Shaping a minibinder against a phage head-tail connector protein

The target is a phage gp6-like head-tail connector protein from Bacillales: MLNKVKERLNSLKVPISDEEDTLLNFSIDKVTNHIKTQTNQQEMPTELNEIAIDMVVGEFLYLKKSMGQLNIETIDFSPIAKQVQDGDTNVIYAIGAEDTPEAQFNAMVEYLQHKDYDFTKFRRLTW

The starting binder had 63 residues: SEKKKIEQLIKIAYQLLKAFFKNGGSKSADEFAPYIDKLKESNTPEELKHLLVILSDEIEENQ

This is the structural model for those sequences.
Amino acid sequence: MLNKVKERLNSLKVPISDEEDTLLNFSIDKVTNHIKTQTNQQEMPTELNEIAIDMVVGEFLYLKKSMGQLNIETIDFSPIAKQVQDGDTNVIYAIGAEDTPEAQFNAMVEYLQHKDYDFTKFRRLTW
Amino acid sequence: SEKKKIEQLIKIAYQLLKAFFKNGGSKSADEFAPYIDKLKESNTPEELKHLLVILSDEIEENQ
Repeated sequence: MLNKVKERLNSLKVPISDEEDTLLNFSIDKVTNHIKTQTNQQEMPTELNEIAIDMVVGEFLYLKKSMGQLNIETIDFSPIAKQVQDGDTNVIYAIGAEDTPEAQFNAMVEYLQHKDYDFTKFRRLTW
Repeated sequence: SEKKKIEQLIKIAYQLLKAFFKNGGSKSADEFAPYIDKLKESNTPEELKHLLVILSDEIEENQ
């Protein structure tokens, strides 16, 4: 998962270094634990890998920006714009319609966080 | 190395604390001090990661 997350960050033109590995690994652990809780499973279902990668990228970027360690003006939003255009959401207003990098960043993170995703079809009941 | 991972987690925790306090503006020292104390007492990656979950959630709730 870490390599896939790094590939996504590179496509957004976000620089990453060894110091980012610690924050990236934390973000992966936080997201995968959240999904395990939502699906009541010991391991995250592999069908959720792409959703999880999005959520990790969103978490990482939000925390980096909050710490003042991210230059949002250099981010290439085009990969997310294409994903939204091809995908299963109509939340594209911020990437194409917003005037400021701040508004574009916030919309990208909101899309990546998948806050409204329904995990219940993967939920496992235990006996 | 384990020591380097712990040092990096401590650094991130401090940076998130600063971000949380800065965004709160007039957040009281009483609210800040318990997190500093907890950070000083944390000696394992697991304890530090738990603190990071708490801090990241607090920051995200304040957006």

The site was mostly helical. Binder helix 1 lay against target T22, L23, S66, M67 and Q69, while helix 3 met target F26, D29, K30, Y62 and L63. Every structure and binding effect described here was computed rather than measured. Each step altered the current lead, the best design up to that point.

The first step made L16M, A19S, S56K and I59G. Binder L16, A19 and I59 had rested on target M67, S66 and Y62 respectively, and S56 had hydrogen-bonded to target K30 and touched L63. The variant was predicted to be far less able to bind, and no reliable pose emerged. Lysine may have repelled target K30, while glycine removed a packing side chain.

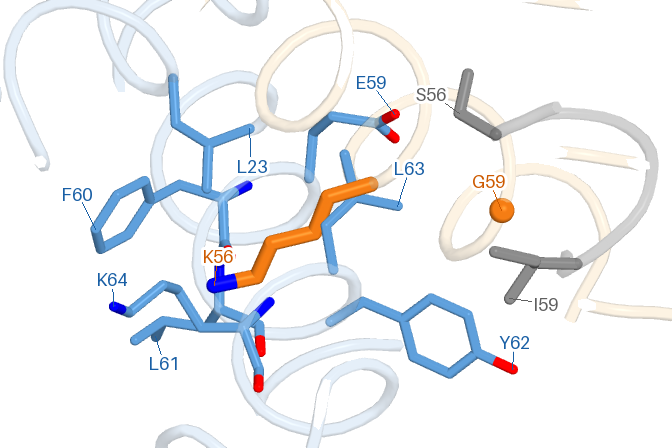
S56K and I59G overlaid on the earlier pose near target Y62 and L63, with old side chains gray, new ones orange and target residues blue. Throughout, dashed lines are the polar contacts of just the one model drawn; the text follows the consensus of the predictions, so the two can differ.

Next came I12S, Q15Y, I59Y and Q63L. Binder I12 had packed against target T22 and L23, Q15 against M67 with a hydrogen bond to Q69, and I59 and Q63 against Y62. This produced much weaker predicted binding, with no settled placement. Serine probably covered the nonpolar patch poorly, and the tyrosines may have been too bulky.

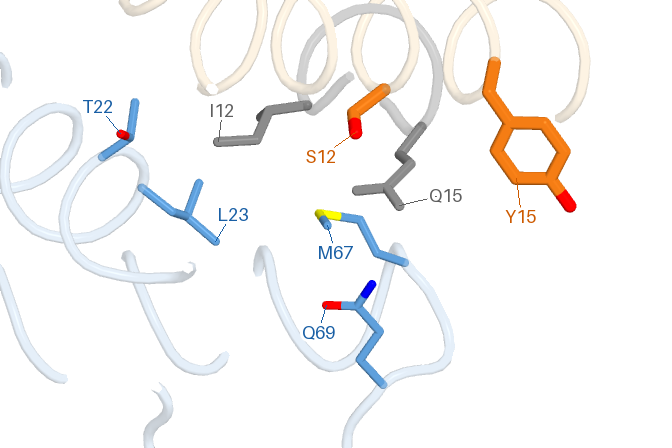
I12S and Q15Y beside target T22, L23, M67 and Q69.

The third step combined I12V, L16I, L52E and E60P. Besides the helix 1 packing at I12 and L16, it altered binder L52, which lay on target F26, and E60, which formed a salt bridge with target K30 and touched Y62. Predicted affinity worsened sharply, leaving the pose uncertain. Proline disrupts helices, and glutamate was a poor chemical match for an aromatic face.

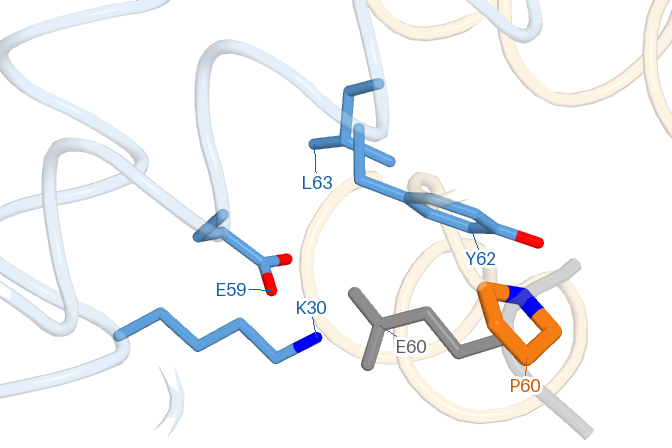
E60P overlaid on the earlier pose near target K30 and Y62.

K11H, I12M, D57P and E60D followed. Binder K11 had no steady partner, I12 covered target T22 and L23, and both acids paired with target K30. Relative to the current lead, the modelled interaction became far weaker, without a dependable pose. A proline within helix 3 was again a plausible cause.

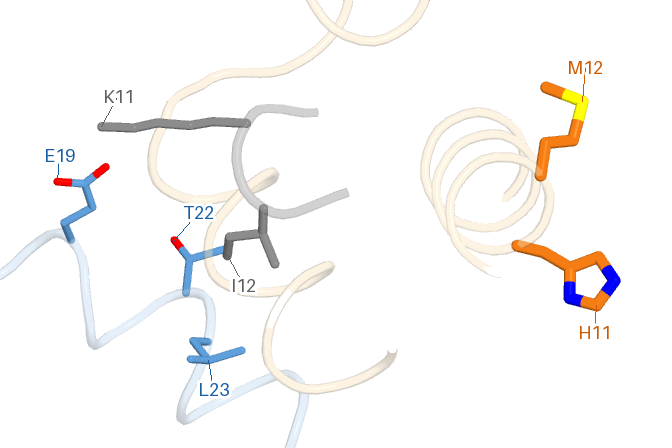
I12M and K11H overlaid on the earlier pose near target E19, T22 and L23.

The fifth step introduced Q15Y, L52E, S56E and E60D, replacing binder residues that touched target M67 and Q69, F26, and, for the last two, K30. Much looser binding was predicted, and the binder found no clear position. The added acids may have been costly to bury against target F26 and L63, despite the lysine nearby.

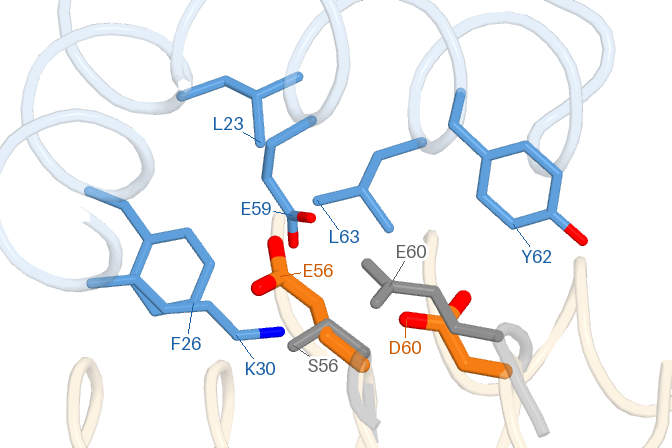
E60D and S56E overlaid on the earlier pose near target K30, E59 and L63.

Q15S, D57F, I59L and E60G then changed the binder's partner for target Q69, both its salt bridges to K30, and its packing on Y62. The variant was expected to be less able to bind. Binder S15 touched only target M67, F57 leaned on K30, and G60 barely reached Y62. Binder L59 packed on target Y62 and S66 and made a backbone hydrogen bond to Y62, but S56 lost target L63. Removing both acids around K30 may have outweighed the new contacts.

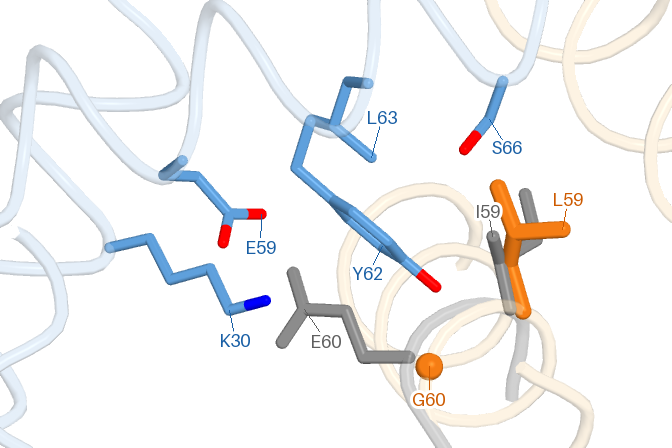
I59L and E60G near target K30, Y62 and S66.

The seventh step made Q8K, L52M, V53L and D57N. Binder Q8 had hydrogen-bonded to target T22, L52 and V53 had flanked F26, and D57 had paired with K30. The result was tighter predicted binding, and this became the current lead. Binder M52 stayed on target F26, L53 spanned F26 and K30, and N57 hydrogen-bonded to K30. Binder L16, A19 and S56 gained packing on target L63, M67 and F26 respectively. Fuller nonpolar contact probably compensated for K8 barely reaching target T22 and K49 losing its salt bridge to target D29, though no single substitution could be credited.

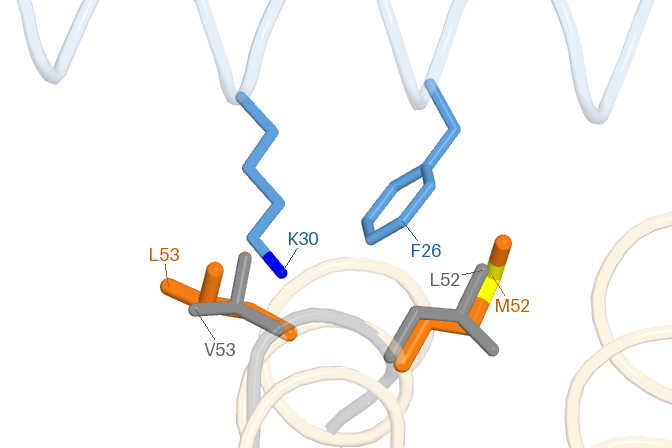
V53L and L52M beside target F26 and K30.

K11R, Q15N, M52S and E60F were tried next. Binder K11 lacked a steady contact, Q15 met target M67 and Q69, M52 covered F26, and E60 held K30. Computed affinity fell steeply, and no convincing pose remained. Serine likely left target F26 poorly covered, and phenylalanine may have crowded Y62.

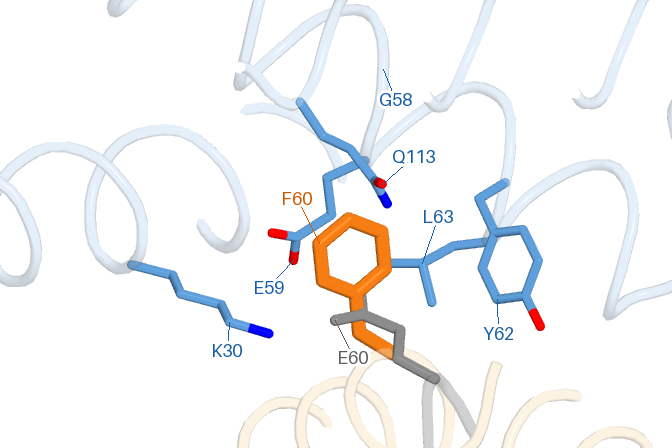
E60F near target K30, E59 and Y62.

The ninth step combined K8L, L16V, L53M and E60N. Binder K8 grazed target T22, L16 lay across L63 and M67, L53 across F26 and K30, and E60 paired with K30. The predicted interaction was far weaker than the current lead's, with no trustworthy geometry. The cause was unclear, although all three replacements of L16 occurred in much poorer variants, suggesting that leucine's shape mattered.

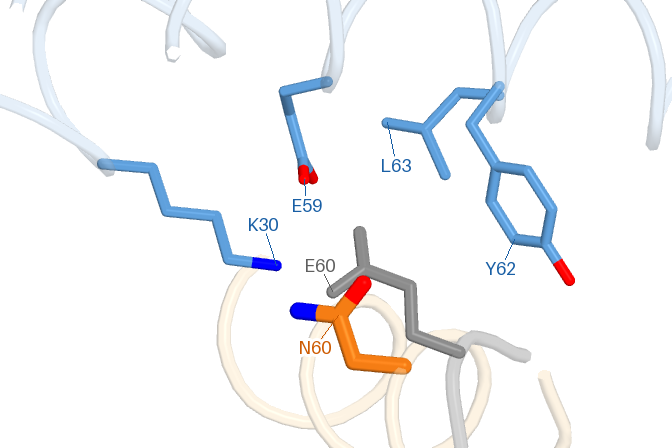
E60N overlaid on the earlier pose near target K30 and Y62.

K11A, I12T, Q15K and K49S followed. Binder K11 and K49 made little contact, whereas I12 sat on target T22 and L23, and Q15 on M67 and Q69. The prediction was much looser binding and an unresolved pose. Smaller, more polar threonine may have weakened the packing on target L23.

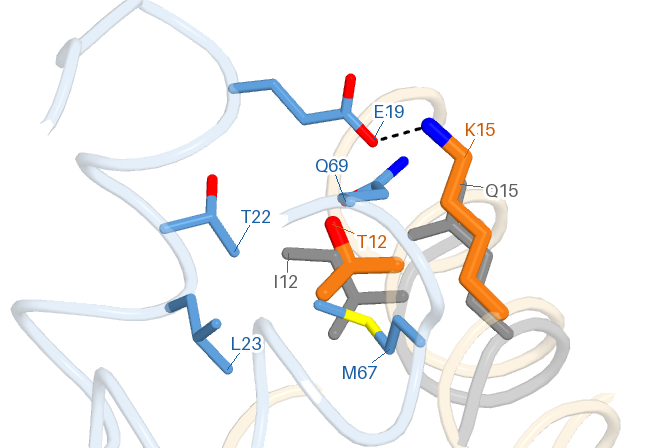
Q15K and I12T near target T22, L23, M67 and Q69.

The eleventh step made Q15G, A29P, I59L and E60A. Binder Q15 met target M67 and Q69, A29 had no steady partner, I59 by then only brushed Y62 and S66, and E60 held K30. The variant was predicted to be about as able to bind, so the current lead stayed. Binder G15 and A60 barely touched the target and P29 stayed clear, while L59 packed on target S66 and made the backbone hydrogen bond to Y62. That gain may have offset the losses. Evidently the E60 salt bridge was dispensable in this setting, so its loss alone could not readily explain earlier setbacks.

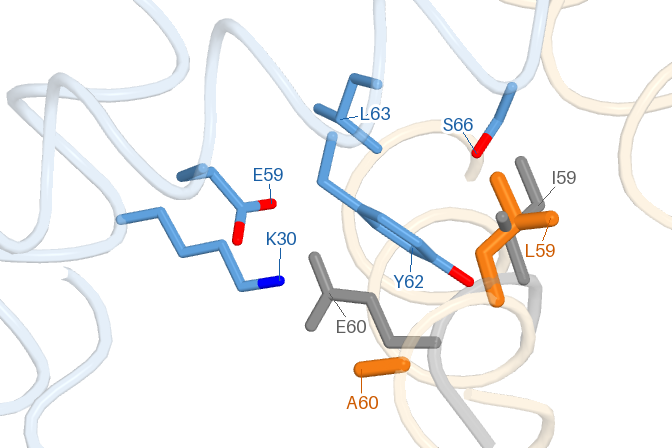
E60A and I59L near target K30, Y62 and S66.

Then came N23R, P34S, S42A and I59L. Binder N23 grazed target S66, I59 grazed Y62 and S66, and the others had no steady contact. This yielded tighter predicted binding and a new current lead. Binder R23 hydrogen-bonded to target Y62, despite lying near positively charged K65, and L59 repeated its contacts with Y62 and S66. Binder Q63 gained a hydrogen bond to target Q113, while A19 lost target M67 and S56 lost F26. The bonds around Y62 probably helped, although S34 and A42, still away from the target, could have influenced the fold.

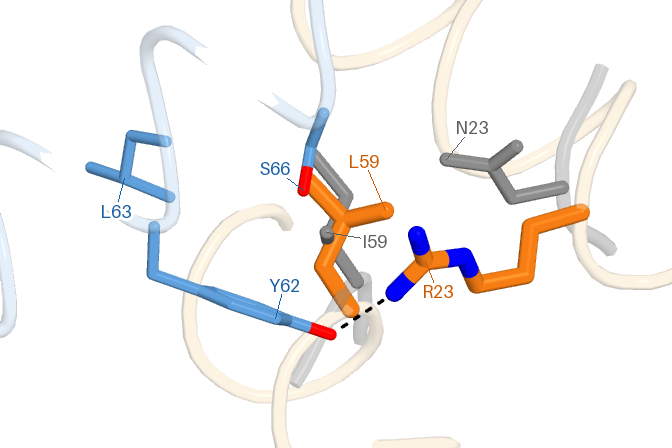
I59L and N23R beside target Y62, L63 and S66.

The thirteenth step introduced Q15S, F21E, I36A and N62H. Only binder Q15 had steady contacts, with target M67 and Q69. Predicted affinity improved, and all four were carried forward. Binder S15 kept both contacts, the other three made no steady ones, and L59 lost its packing on target S66. The contacts did not explain the gain.

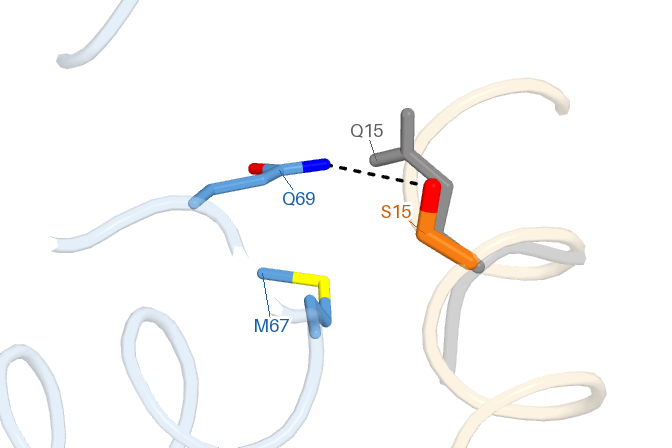
Q15S beside target M67 and Q69.

I12M, S15H, K49R and L53A came next. Binder I12 packed on target T22 and L23, S15 met M67 and Q69, K49 brushed F26, and L53 spanned F26 and K30. Compared with the current lead, the computed interaction was weaker. Binder M12 exchanged target T22 for M67, H15 lost Q69, and A53 lost K30, while R49 still only brushed F26. Binder S56 regained target F26, but L9 left T22. Thinner packing at T22 and K30 plausibly contributed.

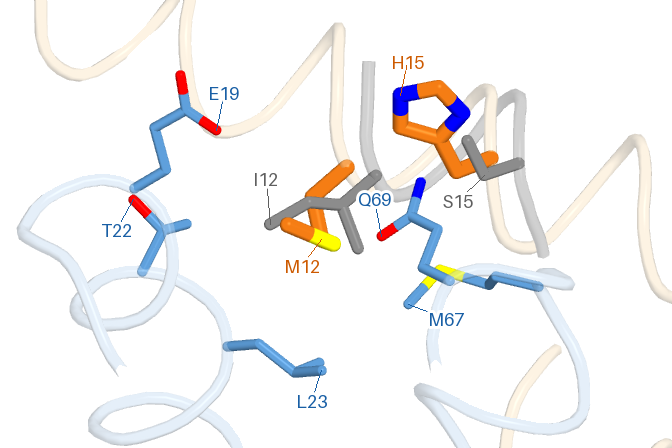
I12M and S15H near target T22, L23, M67 and Q69.

The fifteenth step made K8L, M52F, L53R and Q63V. Binder K8 barely met target T22, M52 and L53 covered F26, and Q63 touched Y62 and hydrogen-bonded to Q113. Far looser binding was expected, with no credible pose. Arginine may have repelled target K30, and valine's side chain could not hydrogen-bond to Q113.

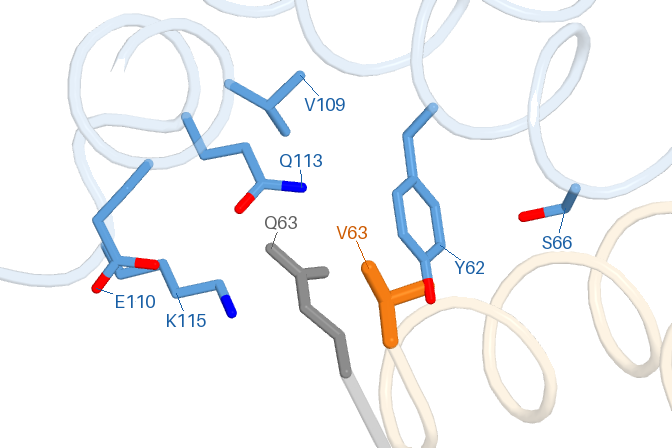
Q63V overlaid on the earlier pose near target Y62 and Q113.

R23Q, L53D, S56D and Q63Y then replaced two binder residues contacting target Y62, R23 and Q63, and two contacting K30, L53 and S56. The variant was predicted to be much less able to bind, and its placement was uncertain. As with earlier acids at positions 52 and 56, burying charge near target F26 and L63 was a likely penalty.

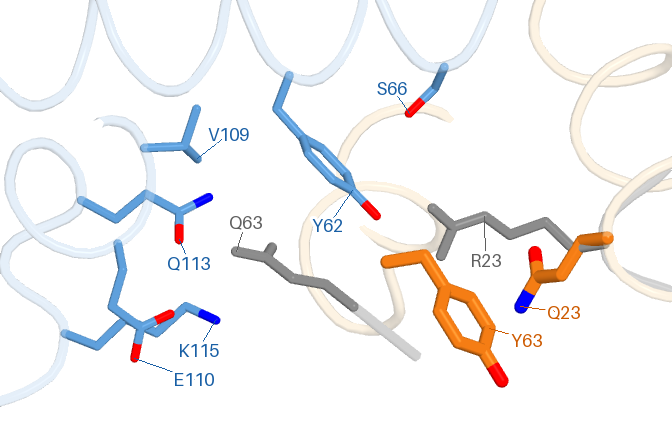
Q63Y and R23Q overlaid on the earlier pose near target Y62, S66 and Q113.

The best design came from step thirteen, with a confidently modelled interface and far better predicted binding than the start: SEKKKIEKLIKIAYSLLKAFEKRGGSKSADEFASYADKLKEANTPEELKHLMLILSNELEEHQ

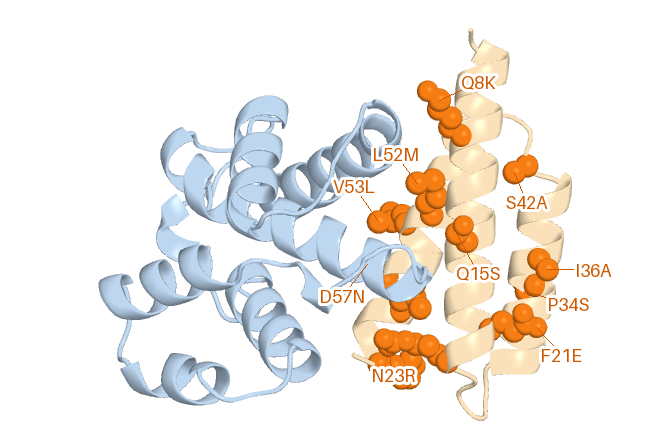
The final complex, with the target pale blue, the binder pale orange and side chains that differ from the start as orange spheres.

Because substitutions came in groups, the lessons were inferences. On binder helix 1, the predictions favored nonpolar L9, I12, L16 and A19 against target T22, L23, L63, M67 and S66, with small, polar S15 reaching Q69. On helix 3, they favored nonpolar M52 and L53 over target F26, and S56 and N57 as uncharged hydrogen-bond partners for K30. Around target Y62, they favored R23, L59 and Q63, with E60 retained but apparently replaceable. They disfavored prolines in helix 3, charges at binder positions 52, 53 and 56, large side chains at 15, and even conservative replacements of I12 or L16.